Substitutions in a nanobody against a Runella nuclear transport factor 2 family protein

The surface this nanobody covers is a set of beta strands and the end of a neighboring helix on a nuclear transport factor 2 family protein from Runella. All structures and binding outcomes here are computed, not measured.

Target sequence: MNTTKNIQLVQNNYTAFGKGDMDTFFGNLSDNFVWEALYPEMVPYGGMYQGKQQVGTMLQSMGSNLDIRMFSPEEFFVNQNKVVVIGQETATVKNTGKTYHQRWVHIWEVDENNKLTRITSYNDTDAIKEAFFK

Starting nanobody: QVQLQESGGGLVQPGGSLRLSCAASGSTLPGRHMGWYRQPPGKQREWVATIDKRYKEEYADSVKGRFAISRDNAKNTVYLQMNDLKPEDTAVYYCNALDFFLSSWGQGTQVTVSS

A model of the two together, with the target as the first chain:
Amino acid sequence: MNTTKNIQLVQNNYTAFGKGDMDTFFGNLSDNFVWEALYPEMVPYGGMYQGKQQVGTMLQSMGSNLDIRMFSPEEFFVNQNKVVVIGQETATVKNTGKTYHQRWVHIWEVDENNKLTRITSYNDTDAIKEAFFK
Amino acid sequence: QVQLQESGGGLVQPGGSLRLSCAASGSTLPGRHMGWYRQPPGKQREWVATIDKRYKEEYADSVKGRFAISRDNAKNTVYLQMNDLKPEDTAVYYCNALDFFLSSWGQGTQVTVSS
């Protein structure tokens, strides 16, 4: 099992997303990719998204609600097919004008064909909930 | 990919002032959110201030009224004016630029506030 390759795939996918290279970003996902987005209940882009089309809808919802000010994947840990990433984010909620800063955790899963099969995103739910309150 | 270089750090007495600069190269600044973050000794990096592409400023509560962020897009430079400095402002200060969803960081400049 090449754990260096798994970290590089995850790093490359953050870079593709960060540059707006959606062809590369979605090309790295398996057809049955799952995004489990763990957000407070009032956040409209939380929940489970299966397949590339639903992930696209989720990302559009996030962009409609947030003005991202900083997004920084920082620490990468790998065990076999799982890559854990710890990072930071500063964002403004468009509807409230409130800004939050959080540390987040993403857990990615990689298959044998160099495709990402799952992301679970963990968030600072209190920080985000406070920013979504009017 | 944008490259960022901070300058202007140093040793200053409590109540003093410093002005930090962040010069950008390798890409354009217009259309990007910019920010300052700091890492106090033994702590995680924390948010200080942001300035968006339309010059809207946001500040952490701990620095409101004392610090001012500004940008000069023609010079590809962001500034942090720090007034009424306190020992708790001691940290390495980092500049951040966001291109779409990709953050770039400078290497940092040390600010030390001590008698």

Numbering is sequential along each chain, not an antibody scheme, and residues belong to the nanobody unless marked as the target's. Each candidate is built on and compared with the baseline, the best design so far.

The first candidate changes aspartate 52 to lysine in CDR2, where the aspartate grazes target Arg69. Binding-wise, the variant is predicted to be severely impaired, and it is dropped. It has no reliable bound structure, but repulsion between the lysine and the target's arginine is a plausible cause.

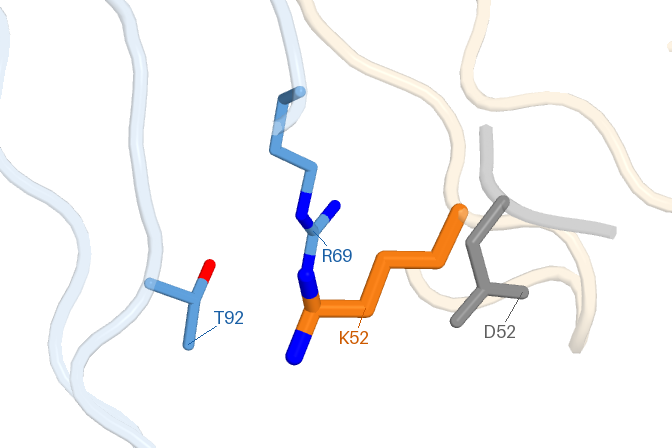
Aspartate 52 to lysine near target Arg69 and Thr92, with the old side chain gray, the new one orange and target residues blue. Each close-up shows one of several predicted models, with close polar atoms joined by dashes; a bond that most other predictions lack is treated as absent in the text.

In CDR3, a candidate changes leucine 102 to glycine and serine 103 to arginine. Leu102 rests against target Gly18 and Lys19, with a backbone hydrogen bond to the former, while Ser103 hydrogen-bonds to the backbone of target Phe71. The variant is expected to bind much more weakly than the baseline, which stays. Its placement is uncertain. Glycine may loosen the loop, or arginine may be too bulky.

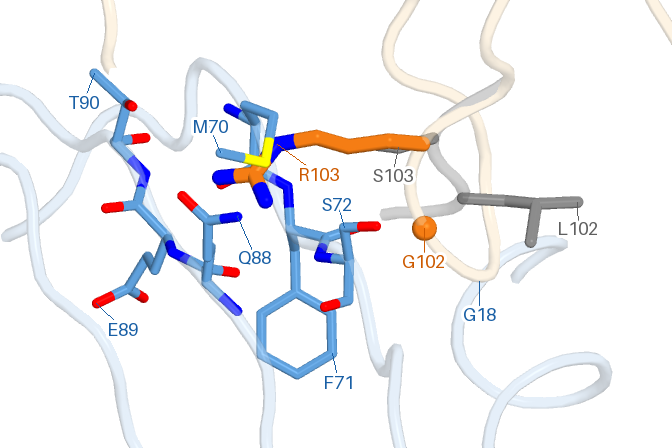
Leucine 102 to glycine and serine 103 to arginine, overlaid on the baseline pose near target Gly18, Met70, Phe71 and Ser72.

Another pairs histidine 33 to leucine, in CDR1, with serine 103 to tryptophan. His33 lies against target Arg69 and hydrogen-bonds to target Asp67 and the backbone of target Ile68; Ser103 bonds to target Phe71. The prediction here is that the variant binds far worse, so it is discarded. No dependable complex emerges, perhaps because neither replacement can reproduce those polar contacts.

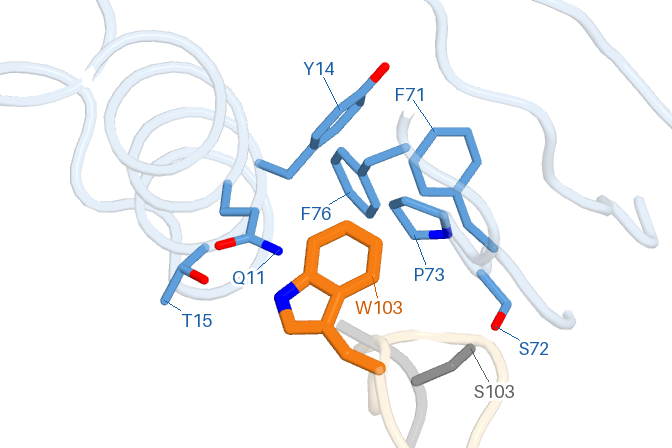
Serine 103 to tryptophan, overlaid on the baseline pose near target Tyr14, Phe71 and Pro73.

Next comes phenylalanine 100 to leucine in CDR3, where the ring sits against target Gly20, just past the helix. As far as predicted binding goes, the substitution is beneficial, and it enters the baseline. Leu100 contacts target Lys19 instead, while Trp47 loses target Thr99 and Phe101 loses target Ile68. A smaller hydrophobic group may suit the helix end, though the contacts do not clearly explain the gain.

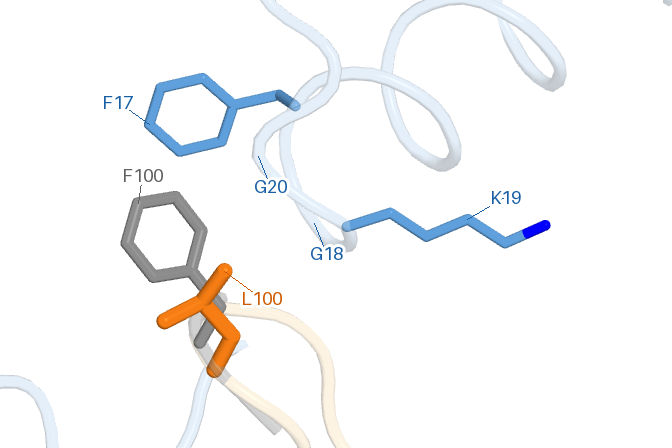
Phenylalanine 100 to leucine beside target Phe17, Gly18, Lys19 and Gly20.

A candidate then combines lysine 56 to arginine and glutamate 58 to aspartate in CDR2 with leucine 98 to asparagine in CDR3. Lys56 skims target Gly97, Glu58 hydrogen-bonds to target Thr99, and Leu98 lies across target Ile68, Arg69 and Met70. The combination seems to help modelled binding, and all three are carried forward. Arg56 has no consistent contact, Asp58 keeps the threonine bond, and Asn98 touches target Arg69 and Met70 while hydrogen-bonding to the backbone of target Phe71. Trp47 and Phe101 regain their lost contacts, though Leu102 and Ser103 give some up. An amide suits exposed strand backbone and may explain the gain, but its effect is not isolated.

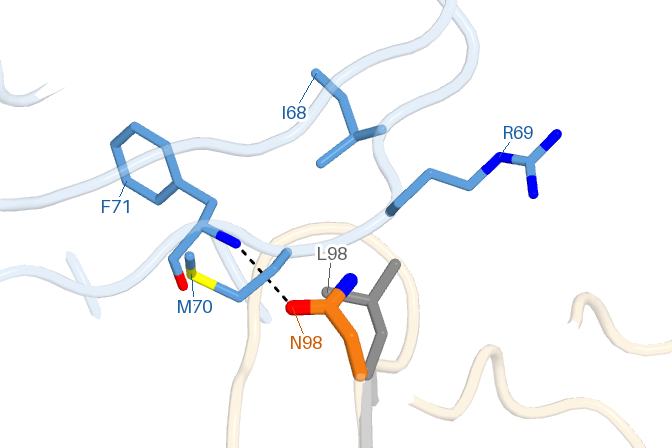
Leucine 98 to asparagine beside target Ile68, Arg69, Met70 and Phe71.

Asparagine 96 to lysine is evaluated with serine 103 to arginine. In CDR3, Asn96 leans on target Met70 and Ser103 bonds to target Phe71. The result is expected to be a much looser binder than the baseline and is set aside. It cannot be placed reliably; two long, positive side chains may crowd the strand.

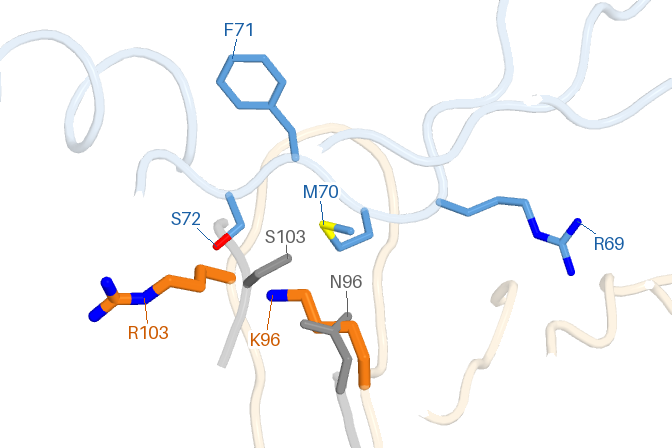
Asparagine 96 to lysine and serine 103 to arginine near target Arg69, Met70, Phe71 and Ser72.

The next candidate changes aspartate 52 to threonine and aspartate 99 to leucine. In this baseline Asp52 forms a salt bridge with target Arg69, and Asp99 in CDR3 brushes target Gly18. Predicted binding is impaired, so neither is kept. Thr52 rests against the arginine, and Leu99 remains marginal. Target Arg69 gains a hydrogen bond with Thr50 and a salt bridge with Asp58, and Arg56 bonds to the backbone of target Gly97. Given this compensation, the contacts leave the decline unexplained.

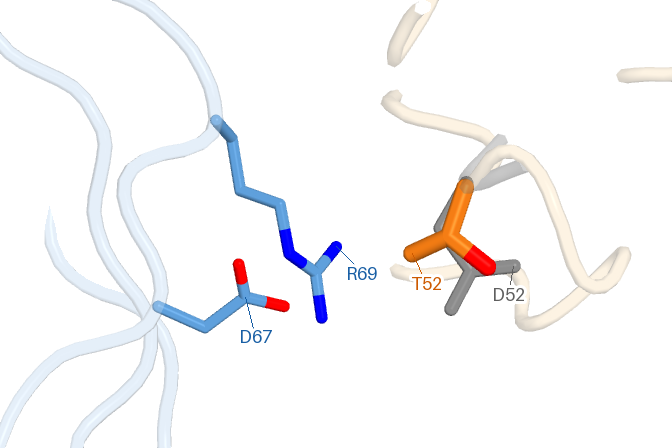
Aspartate 52 to threonine near target Asp67 and Arg69.

Aspartate 52 to threonine returns with phenylalanine 101 to tyrosine and serine 103 to asparagine. Asp52 pairs with target Arg69, and Ser103 with target Phe71. Phe101 in CDR3 nestles among target Phe17, Gly18, Ile68 and Phe71, bonding backbone to backbone with the glycine. This variant is predicted to show far weaker binding, and the baseline stands. Thr52 behaves as before and Asn103 retains the serine's bond, but Tyr101 loses target Gly18 and Asn96 loses target Met70. The added hydroxyl may fit poorly in this hydrophobic patch, although the other substitutions could contribute.

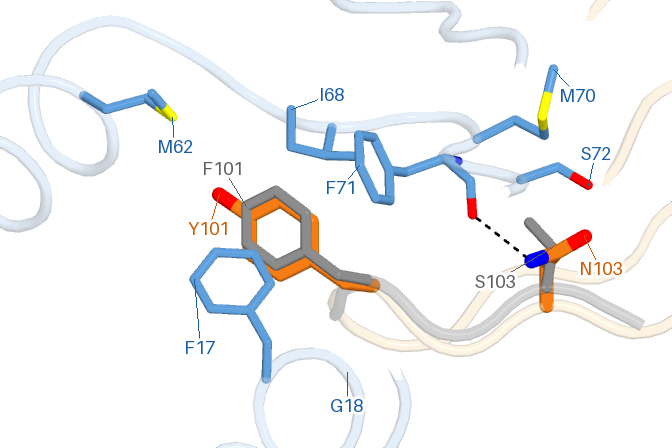
Phenylalanine 101 to tyrosine and serine 103 to asparagine near target Phe17, Gly18, Ile68, Phe71 and Ser72.

Another candidate changes aspartate 52 to leucine and leucine 100 to phenylalanine. Asp52 holds its salt bridge, and Leu100 now only skirts target Gly18, Lys19, Gly20 and Ile68. The computed verdict is much worse binding, and both are dropped. Leu52 and Thr50 lie against target Arg69, and Phe100 returns to target Gly20. Likely costs are a salt bridge lost without replacement and the reversal of an earlier gain.

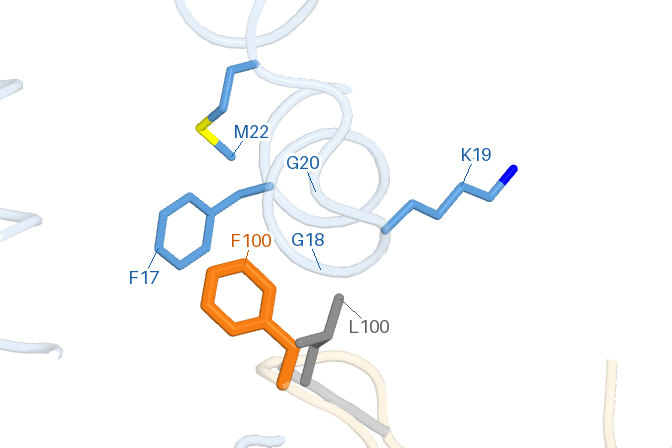
Leucine 100 to phenylalanine near target Gly18, Lys19, Gly20 and Met22.

Threonine 50 to tyrosine comes with asparagine 98 to valine. Thr50 in CDR2 lightly touches target Arg69 and Thr90, and Asn98 bonds to the backbone of target Phe71. For predicted binding, the pair is strongly detrimental and is not retained. With no trustworthy bound structure, crowding by tyrosine and loss of the amide's bond are only possibilities.

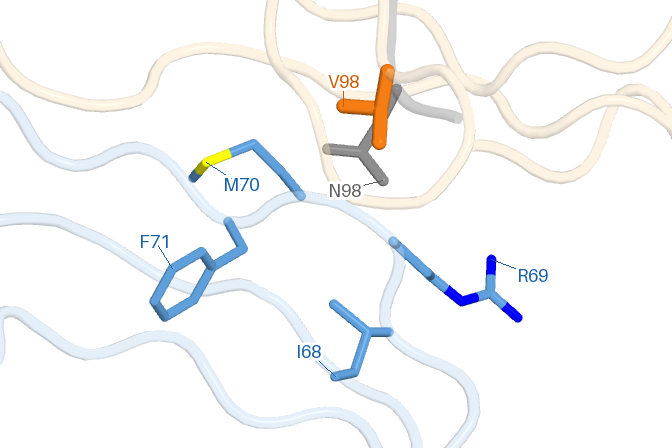
Asparagine 98 to valine beside target Ile68, Arg69, Met70 and Phe71.

A candidate changes aspartate 52 to serine and asparagine 98 to histidine, replacing partners of target Arg69 and Phe71 respectively. This seems to hurt modelled binding, and the baseline is unchanged. Ser52 hardly reaches the arginine, Asp58 takes over the salt bridge, and Arg56 bonds to target Gly97. His98 keeps the backbone bond and adds packing against target Ile68 and Phe71. The contacts show no clear cause, though the ring may fit less comfortably than an amide.

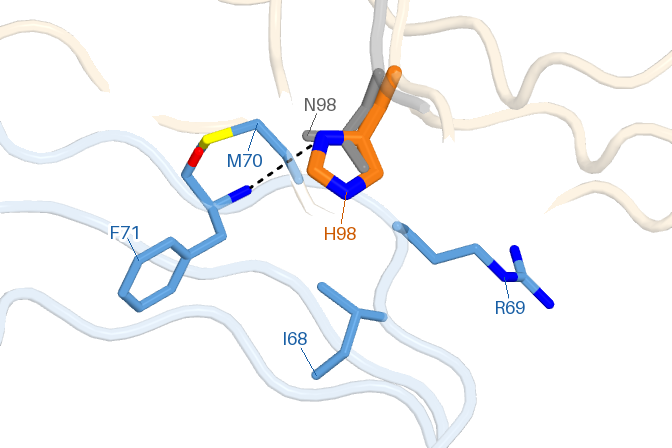
Asparagine 98 to histidine beside target Ile68, Arg69, Met70 and Phe71.

Next are threonine 50 to glutamate and leucine 100 to serine. Thr50 grazes target Arg69 and Thr90, and Leu100 the target's helix end. Binding-wise, the variant is computed to be greatly impaired, and it is dropped. Glu50 meets the arginine without a salt bridge, and Ser100 stays peripheral. Asn98 gains bonds to the target backbone, but in the framework Tyr37 loses target His101 and Trp47 loses target Thr90 and Thr99. This suggests that the nanobody sits less well on the strands.

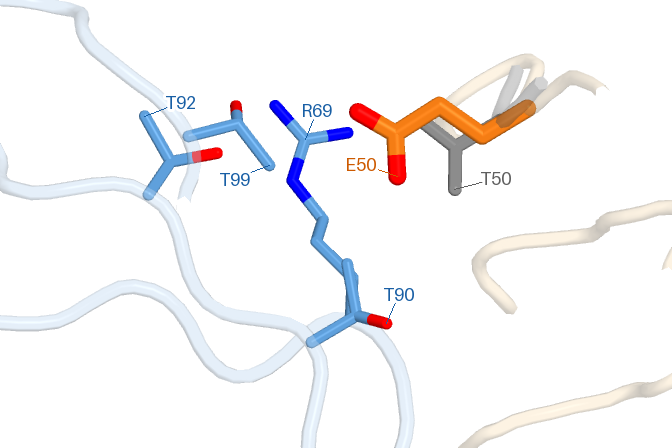
Threonine 50 to glutamate near target Arg69, Thr90, Thr92 and Thr99.

Another candidate combines aspartate 58 to glutamate, asparagine 98 to valine and leucine 102 to glycine. Asp58 bonds to target Thr99, Asn98 bonds to target Phe71, and Leu102 rests on target Gly18. The variant is expected to bind far more weakly than the baseline, which stays. Its position on the target is unresolved. Valine cannot make the amide's bond and glycine offers no side chain for packing, so either could be responsible.

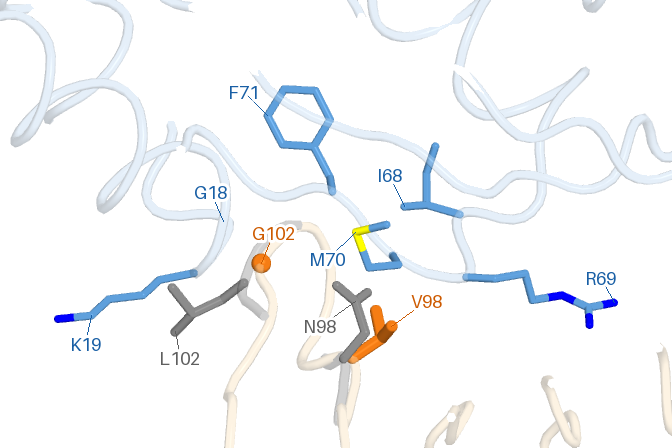
Asparagine 98 to valine and leucine 102 to glycine near target Gly18, Lys19, Arg69 and Phe71.

Within CDR2, a candidate changes aspartate 52 to serine and tyrosine 55 to glycine. Asp52 forms the bridge to target Arg69, while Tyr55 has no lasting target contact. As far as predicted binding goes, the pair is beneficial and joins the baseline. Ser52 only brushes the arginine, which engages Thr50 and Asp58 instead. Arg56 bonds to target Gly97, Asn96 loses target Met70, and Gly55 makes no stable contact. Similar rearrangements appear in poorer candidates, so they cannot alone explain the gain. Glycine may ease the loop's turn, but it is not tested separately.

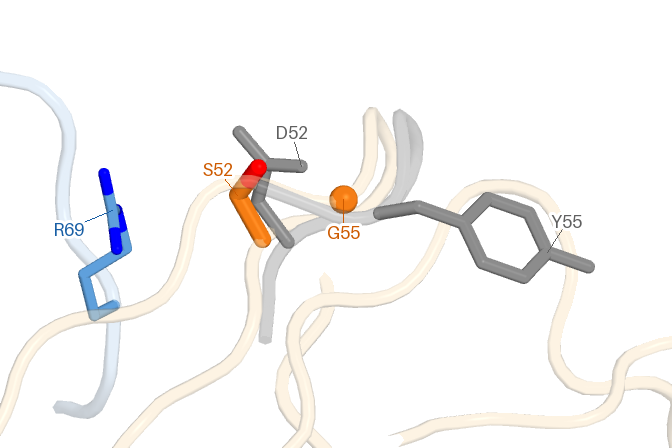
Aspartate 52 to serine and tyrosine 55 to glycine, with target Arg69.

Asparagine 98 to phenylalanine is evaluated alone. Asn98 lies against target Arg69 and Met70 and bonds to the backbone of target Phe71. The result is predicted to be a much looser binder and is not kept. Phe98 spreads over target Ile68 through Phe71 without that bond. The hydrogen bonds from Thr50 to target Arg69 and Phe101 to target Gly18 also disappear, as does Trp105 packing against target Ser72. The ring probably displaces its neighbors as well as removing a polar contact.

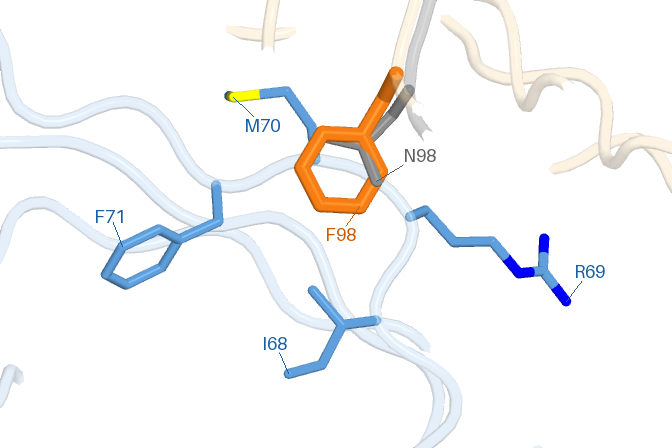
Asparagine 98 to phenylalanine beside target Ile68, Arg69, Met70 and Phe71.

The best design overall carries aspartate 52 to serine, tyrosine 55 to glycine, lysine 56 to arginine, glutamate 58 to aspartate, leucine 98 to asparagine and phenylalanine 100 to leucine. It is predicted to bind far better than the starting nanobody, and its interface is modelled with confidence.

Final sequence: QVQLQESGGGLVQPGGSLRLSCAASGSTLPGRHMGWYRQPPGKQREWVATISKRGREDYADSVKGRFAISRDNAKNTVYLQMNDLKPEDTAVYYCNANDLFLSSWGQGTQVTVSS

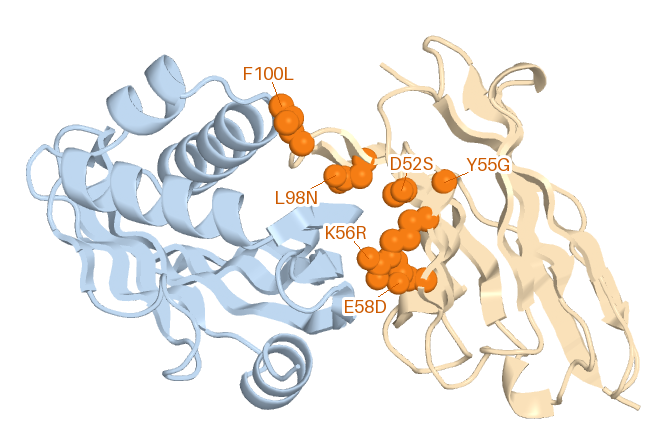
The final complex, with the target pale blue, the nanobody pale orange and substituted side chains as orange spheres.

Against this target, the predictions favor compact polar side chains, Asn98 and Ser103, that hydrogen-bond to the backbone of target Phe71. At the helix end they favor hydrophobic ones: Phe101, flanked by Leu100 and Leu102. Target Arg69 is best surrounded by polar and acidic partners, here Thr50 and Asp58, with His33 also bonding to target Asp67. A small Ser52 is favored when accompanied by Gly55. The framework aromatics Tyr37, Trp47 and Trp105 cover the strands, and Arg45 pairs with target Glu74, though none of these is varied.

The predictions argue most directly against lysine at nanobody position 52 and phenylalanine at 98 or 100. With less certainty, because the substitutions come in groups, they disfavor bulky residues at 103, valine or histidine at 98, tyrosine or glutamate at 50, tyrosine at 101 and glycine at 102.